User: The target is a metalloregulator ArsR/SmtB family transcription factor from the Bacillus cereus group.

Target sequence: MTTTKTISIETYEEKAEMLKLMGHPVRLKMLQGLINGPKNVSTIQSELDLPQSTISQHLGKLKSAKIVSSDRKGLEIFYQVRSADVKSLVDVLL

Starting nanobody, numbered sequentially along the chain: EVQLVESGGGLVQAGGSLRLSCVASGISIIGVQMAWYRQPPGNERDWVATIYKTATLYADSVKGRFTVSRDNAKNTLYLQMNSLEPEDTATYYCWDAKAKIWGQGTLVTVSS

Predicted structure:
Amino acid sequence: MTTTKTISIETYEEKAEMLKLMGHPVRLKMLQGLINGPKNVSTIQSELDLPQSTISQHLGKLKSAKIVSSDRKGLEIFYQVRSADVKSLVDVLL
Amino acid sequence: EVQLVESGGGLVQAGGSLRLSCVASGISIIGVQMAWYRQPPGNERDWVATIYKTATLYADSVKGRFTVSRDNAKNTLYLQMNSLEPEDTATYYCWDAKAKIWGQGTLVTVSS
């Protein structure tokens, strides 16, 4: 017997917004790096070789869309991807 | 040349403990974000723990059981693993964020 899932309209809206915000070259490369575990801003900046202001702007967009989360440890802020959906999409696309 | 060499793996009973070491050569671990990853048999490599300066972060599956630390004088990263479960069976890898390199890994097998 097959179980049927019902998915709310709010879920479709949430996933569509996730895809829209992932749709940027810098953010995709950033997400690819973050799939492998949490990184602080200086590590992300070094990997992408972009200005810190640019890195912060993109991280802000990803955080506001709940694609990444941040965790403050003392003076450092670490970002990570917690969503299995985001990890799966990055693995398929990249 | 820059190298990371993991050691300390082995066979251990569920509930037991192991301490893994990762000795770095050719690069200092001071001020570098270091991490442990693990690859269970037939699965992808998963993040386990990260350390940067005094900050430590852990995957939810290991919080309270594993502790990452380092000894700067020995240029060595450690992973203390307590209360081991069969699900912790994996090859464990050390990662250096600055050099962007992996070690060869050390196998941990937890039997029930």
């Amino acid at each position: 017997m097959t179980t049927t899932k019902t998915i709310s309209i709010e879920t479709y809206e949430e996933k569509a917004e996730m895809l829209k915000l992932m749709g940027h070259p810098v953010r995709l490369k950033m997400l690819q790096g973050l799939i492998n575990g949490p990184k602080n801003v200086s590590t992300i900046q070094s990997e992408l070789d972009l200005p810190q202001s640019t890195i912060s702007q993109h991280l802000g967009k990803l955080k506001s869309a709940k694609i990444v989360s941040s965790d403050r440890k003392g003076l450092e802020i670490f970002y990570q991807v917690r969503s299995a959906d985001v990890k799966s999409l990055v693995d398929v696309l990249l | 040349e820059v190298q990371l060499v993991e050691s300390g793996g082995g066979l251990v009973q569920a509930g037991g403990s192991l301490r893994l070491s990762c000795v770095a050569s050719g690069i200092s671990i001071i001020g570098v974000q270091m991490a442990w990853y693990r690859q269970p048999p037939g699965n992808e490599r998963d993040w386990v723990a990260t350390i940067y300066k005094t900050a430590t972060l852990y995957a939810d599956s290991v919080k309270g059981r594993f502790t990452v630390s380092r000894d700067n004088a020995k240029n060595t990263l450690y992973l203390q693993m307590n209360s081991l479960e069969p699900e912790d069976t994996a090859t464990y890898y050390c990662w250096d964020a600055k050099a962007k390199i992996w070690g060869q890994g050390t196998l941990v097998t937890v039997s029930s």

Reply: All structures and outcomes here are model predictions, and none has been tested experimentally.

User: If we put glutamate in place of the binder's Tyr52, do we lose affinity?

Reply: Yes, predicted affinity falls. Tyr52, in CDR2, rests against the target's Glu76 and Phe78, and the variant has no reliable pose. Removing a ring and bringing a negative charge near Glu76 may both hurt.

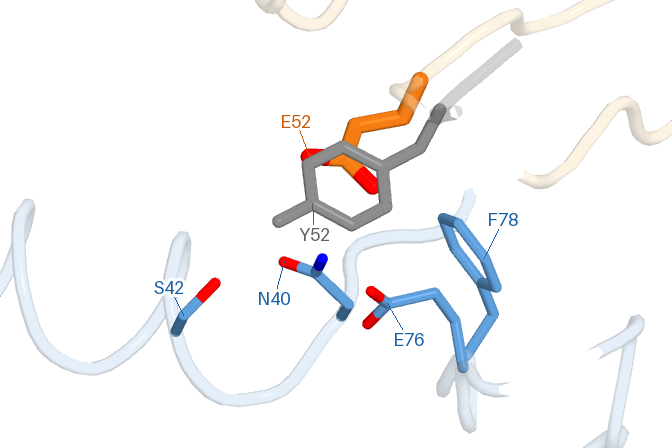
Glutamate in place of Tyr52 near target Glu76 and Phe78, with the old side chain gray, the new one orange and target residues blue. Here and below, any dashes link polar atoms that lie close in one sampled model; only those that persist from model to model count as bonds in the text.

User: How does arginine in place of Thr50 look for binding?

Reply: Poor; predicted binding deteriorates. This CDR2 threonine only grazes the target's Pro38 and Phe78. With arginine the model cannot settle on a complex, perhaps because a long, charged side chain suits that nonpolar patch badly.

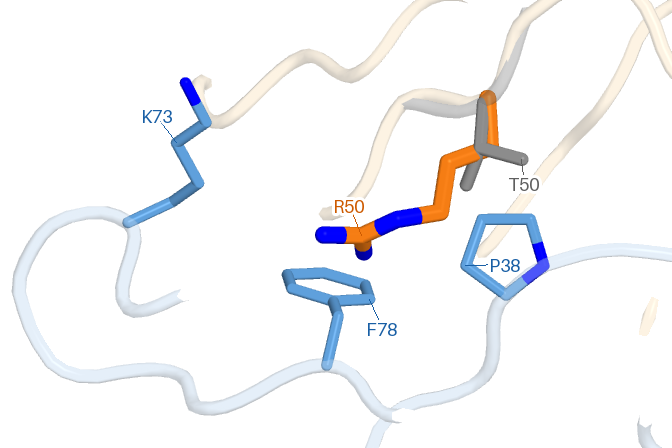
Arginine in place of Thr50, overlaid on the parent's pose, near target Pro38, Lys73 and Phe78.

User: Aspartate in place of Gln33, with phenylalanine in place of Tyr52, would impair recognition. True?

Reply: True, the model expects impaired recognition. Gln33, in CDR1, hydrogen-bonds to the target's Thr43 and the backbone of its Pro38 and Asn40. Aspartate is shorter and lacks the amide donor, while phenylalanine keeps the ring at 52. The pose is uncertain, and this step cannot separate the changes.

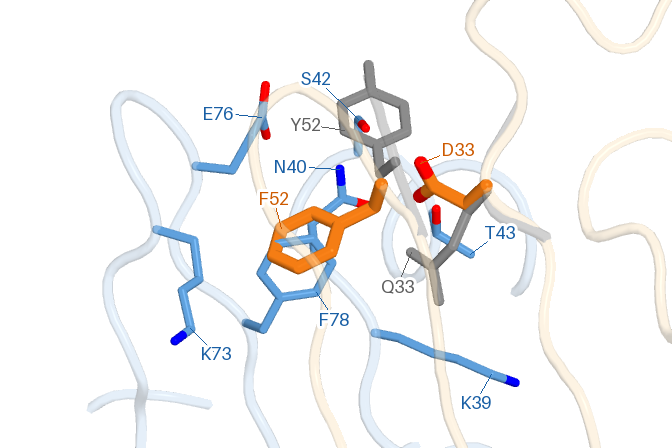
Aspartate in place of Gln33 and phenylalanine in place of Tyr52, overlaid on the parent's pose, near target Asn40, Thr43, Glu76 and Phe78.

User: Does tryptophan in place of Gln33, with tyrosine in place of Thr56, tighten or loosen the modelled complex?

Reply: It loosens it, leaving no dependable pose. Tryptophan probably cannot reproduce the glutamine's hydrogen bonds, but the change at Thr56, a CDR2 residue that just brushes the target's Lys73, could also contribute.

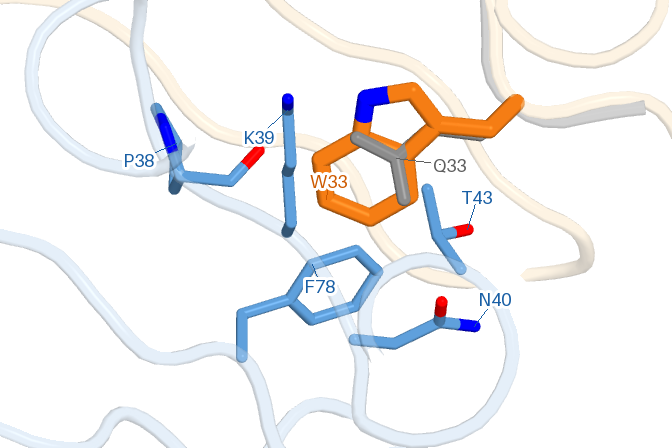
Tryptophan in place of Gln33, overlaid on the parent's pose, near target Pro38, Asn40 and Thr43.

User: With leucine in place of Tyr52 and threonine in place of Leu57, does binding go down?

Reply: Yes, predicted binding goes down, and the placement becomes uncertain. Both original CDR2 residues lean on the target's Phe78, with Leu57 also covering its Pro38 and Lys73. Shrinking both plausibly removes too much nonpolar contact, though either change might dominate.

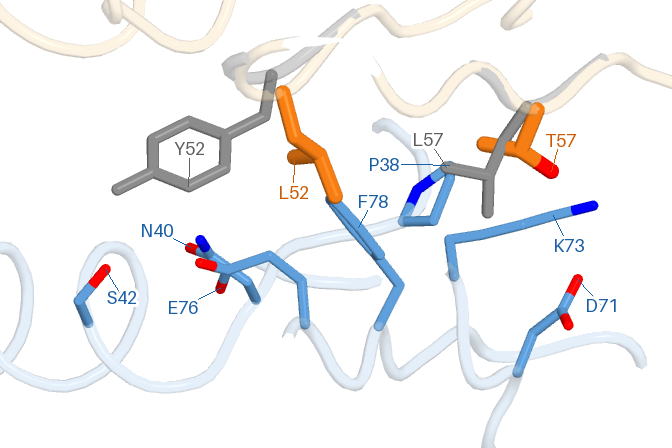
Leucine in place of Tyr52 and threonine in place of Leu57, overlaid on the parent's pose, near target Pro38, Lys73, Glu76 and Phe78.

User: If we put isoleucine in place of Thr50, do we lose affinity?

Reply: No, we gain predicted affinity, and this becomes the parent. Isoleucine packs against the target's Pro38 and Phe78, which threonine hardly reaches, although the binder's Tyr52 loses contact with Phe78. A branched hydrocarbon seems to fit this patch better than a hydroxyl or arginine's charge.

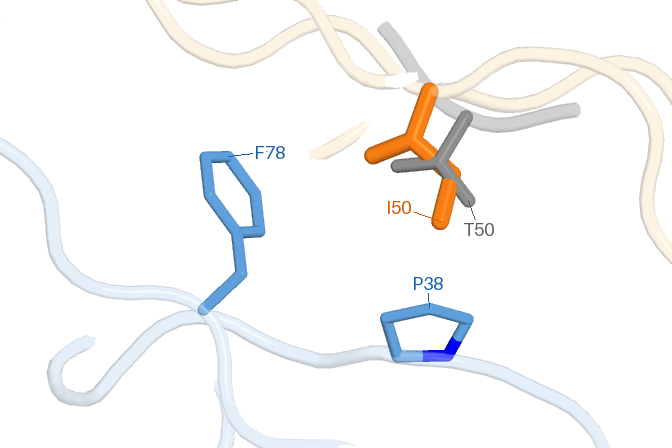
Isoleucine in place of Thr50 beside target Pro38 and Phe78.

User: How does glycine in place of Ala97, with glutamine in place of Lys100, look for binding?

Reply: Promising: predicted binding improves, and both CDR3 changes enter the parent. Light contact at 97 shifts from the target's Thr43 and Glu47 to its Thr43 and Ser46, and Gln100 lies against Glu47 as the lysine does. Elsewhere, the binder's Gln33 and Tyr52 gain contact with target Phe78 and its Lys53 forms a salt bridge to Glu76, while some other CDR2 packing is lost. The interface may be resettling, but neither change can be credited alone.

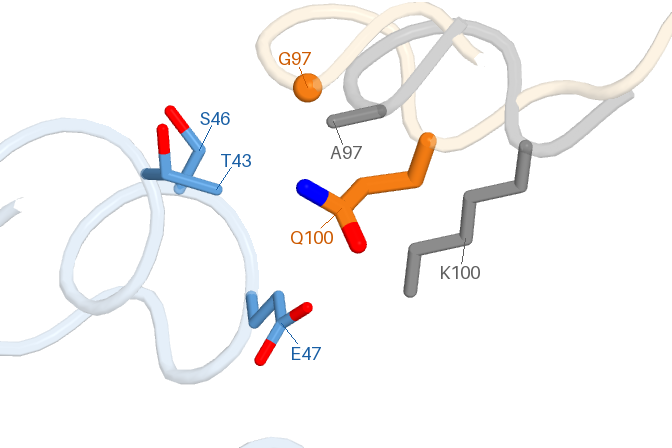
Glycine in place of Ala97 and glutamine in place of Lys100 near target Thr43, Ser46 and Glu47.

User: Proline in place of Gly97 would impair recognition. True?

Reply: True, predicted recognition is severely impaired, with no trustworthy pose. The glycine only skims the target's Thr43 and Ser46, so I suspect proline's rigid ring forbids a loop shape that glycine and alanine allow.

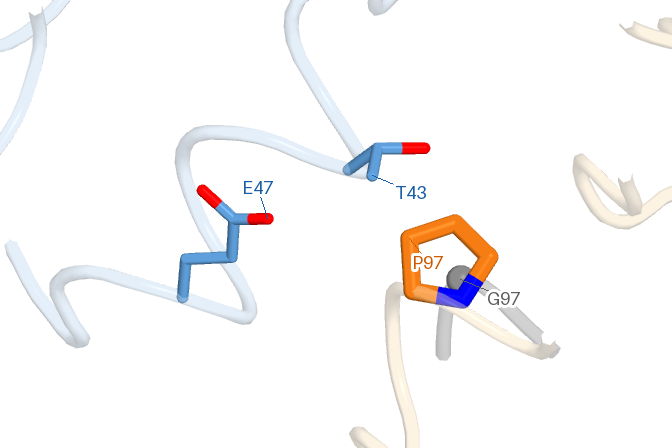
Proline in place of Gly97, overlaid on the parent's pose, near target Thr43 and Glu47.

User: Does tryptophan in place of Thr56 tighten or loosen the modelled complex?

Reply: It loosens it. Tryptophan makes no more than threonine's glancing contact with the target's Lys73. The binder's Tyr52 gains contact with target Asn40, but its framework Glu44 comes near target Asp91. Those like charges might contribute, though the contacts give no clear explanation.

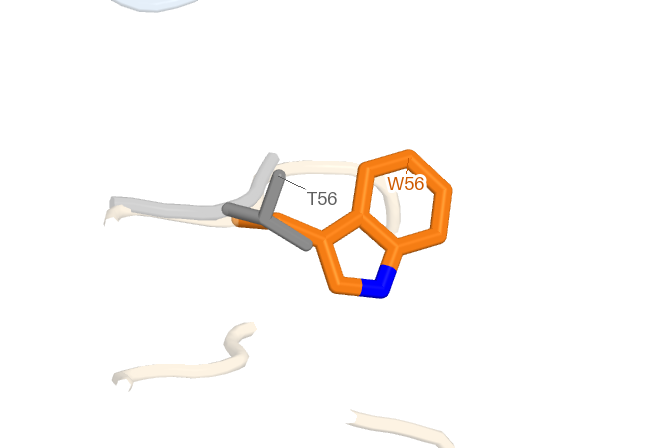
Tryptophan in place of Thr56, with no target residue close enough to draw.

User: With lysine in place of Tyr52, does binding go down?

Reply: Yes, predicted binding drops sharply, and no convincing pose emerges. Lysine could in principle pair with the target's Glu76, yet both charges now fare poorly here. That suggests the ring's packing against Glu76 and Phe78 is what matters.

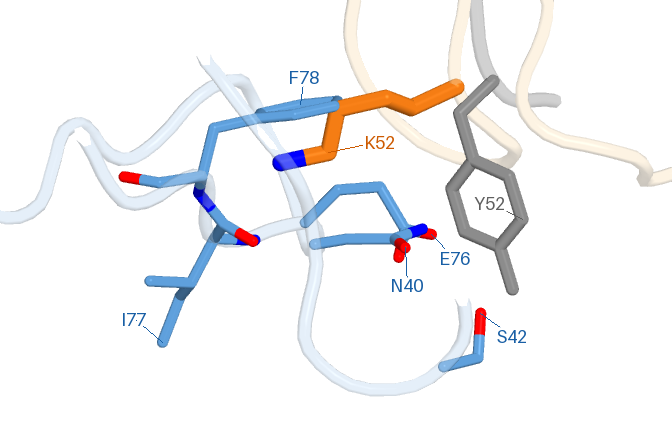
Lysine in place of Tyr52, overlaid on the parent's pose, near target Asn40, Glu76 and Phe78.

User: If we put glutamine in place of Tyr52, do we lose affinity?

Reply: Yes, predicted affinity falls steeply. Glutamine still touches the target's Glu76 and Phe78, so the contacts alone do not explain it. A flexible, polar side chain may be a poor substitute for a broad, flat ring.

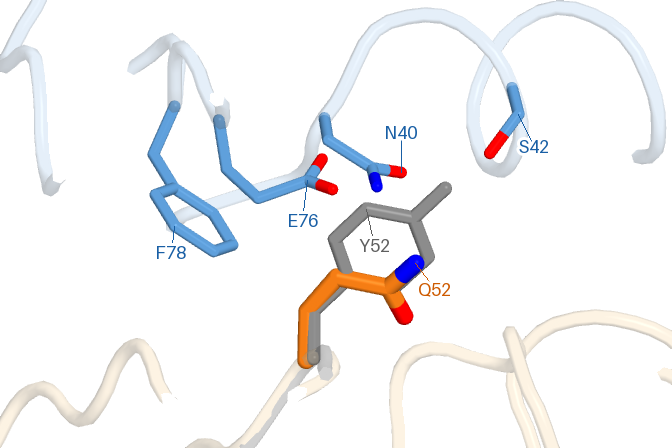
Glutamine in place of Tyr52 near target Asn40, Glu76 and Phe78.

User: How does isoleucine in place of Lys53 look for binding?

Reply: Poor; modelled binding deteriorates. This CDR2 lysine forms a salt bridge with the target's Glu76, whereas isoleucine makes no lasting contact, and the binder's Tyr52 slips off target Phe78. Losing the link to Glu76 is a likely cause.

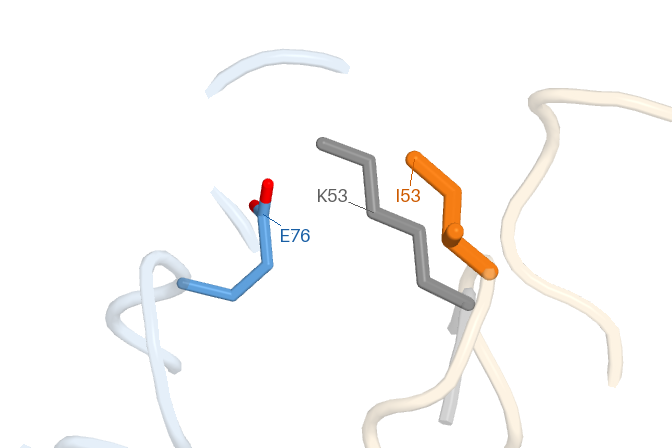
Isoleucine in place of Lys53 near target Glu76.

User: Phenylalanine in place of Tyr52, on its own, would impair recognition. True?

Reply: Not true; predicted recognition improves, giving a new parent. The ring keeps the target's Glu76 and Phe78 and adds its Asn40. The binder's Lys53 and Thr54 gain backbone hydrogen bonds to Glu76, though the salt bridge disappears. Binder Gln33 trades packing on target Phe78 for Thr43, and framework Trp47 leaves target Gly37. Dropping the hydroxyl may let CDR2 seat more snugly. This also points to aspartate at 33 as the trouble in the earlier pair, although that parent differs.

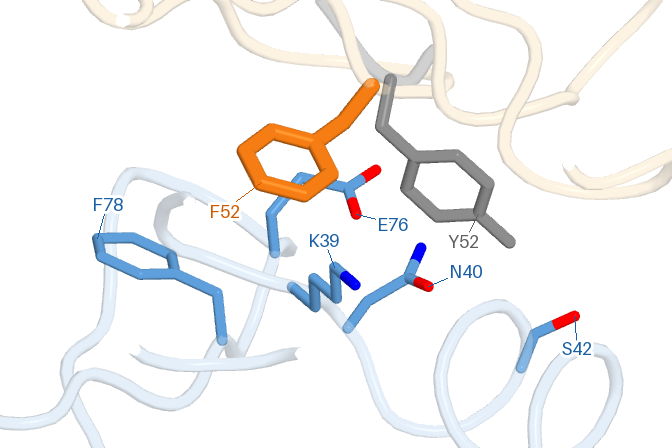
Phenylalanine in place of Tyr52 near target Asn40, Glu76 and Phe78.

User: Does threonine in place of Gln33 tighten or loosen the modelled complex?

Reply: It loosens it greatly, and the pose is unresolved. Glutamine packs against the target's Lys39 and Thr43 while hydrogen-bonding to Thr43 and the backbone of Pro38 and Asn40. Threonine is probably too short to span these partners.

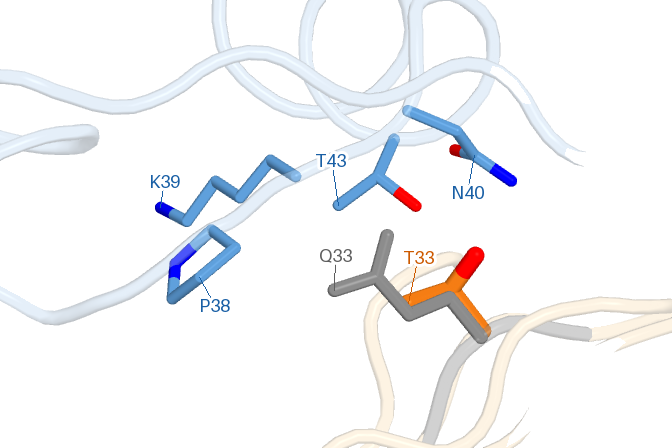
Threonine in place of Gln33, overlaid on the parent's pose, near target Pro38, Lys39, Asn40 and Thr43.

User: With leucine in place of Phe52, does binding go down?

Reply: Yes, predicted binding goes far down, with no well-defined complex. Leucine is nonpolar too, so the surface formed by the target's Asn40, Glu76 and Phe78 appears to need aromatic shape as well as hydrophobicity.

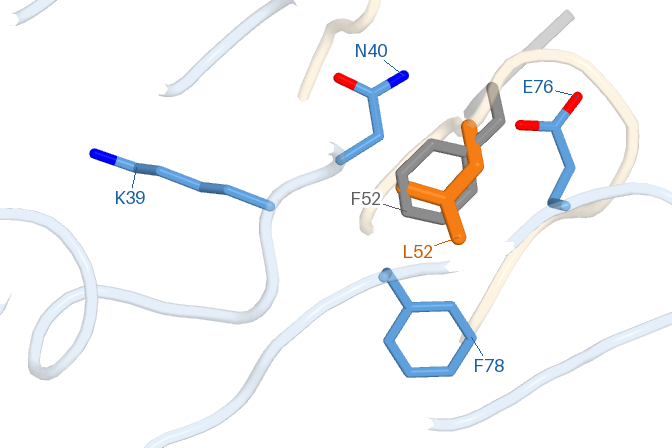
Leucine in place of Phe52, overlaid on the parent's pose, near target Asn40, Glu76 and Phe78.

User: If we put asparagine in place of Gly31 and glycine in place of Lys53, do we lose affinity?

Reply: Yes, predicted affinity falls. Position 31, in CDR1, has no stable target contact either way. The binder's positions 53 and 54 lose their hydrogen bonds to target Glu76, and its Thr56 loses one to Lys73, despite added packing from its Gln33, Trp47 and Ile50. Glycine may make CDR2 too flexible, but the asparagine's role is not isolated.

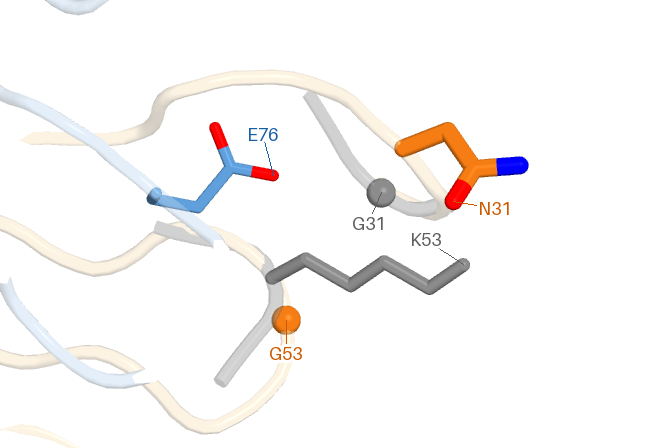
Asparagine in place of Gly31 and glycine in place of Lys53, with target Glu76.

User: Which design is best overall?

Reply: The one carrying Ile50, Phe52, Gly97 and Gln100. Its predicted binding is far better than the starting nanobody's, and its interface is modelled with confidence.

Final sequence: EVQLVESGGGLVQAGGSLRLSCVASGISIIGVQMAWYRQPPGNERDWVAIIFKTATLYADSVKGRFTVSRDNAKNTLYLQMNSLEPEDTATYYCWDGKAQIWGQGTLVTVSS

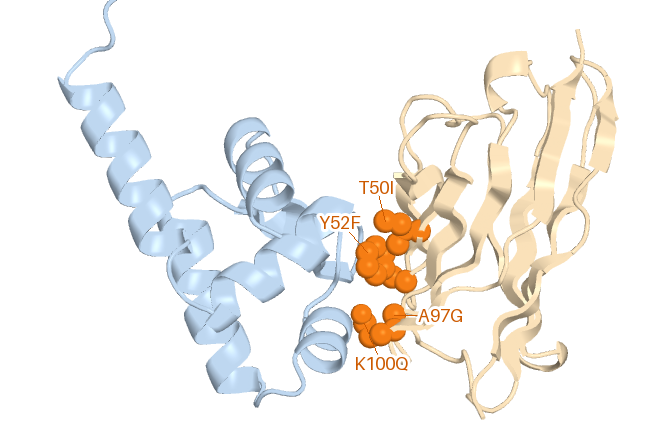
The final complex, with the target pale blue, the binder pale orange and side chains that differ from the start as orange spheres.

User: What does this target want from a binder?

Reply: The predictions favor glutamine at binder position 33, hydrogen-bonding to the target's Pro38–Asn40 loop and Thr43, and an aromatic ring at 52, preferably phenylalanine, against its Asn40, Glu76 and Phe78. Nonpolar binder residues Trp47, Ile50 and Leu57 cover target Pro38, with Leu57 also reaching Phe78. They favor keeping Lys53 in a CDR2 that hydrogen-bonds to the target's Glu76 and Lys73. In CDR3, Trp95 rests on target Lys39 and Thr43, and Gly97 and Gln100 are favored as a pair.

On the binder, the predictions argue against replacing Gln33 or Lys53, and against nonaromatic residues at 52, arginine at 50, tryptophan at 56 and proline at 97.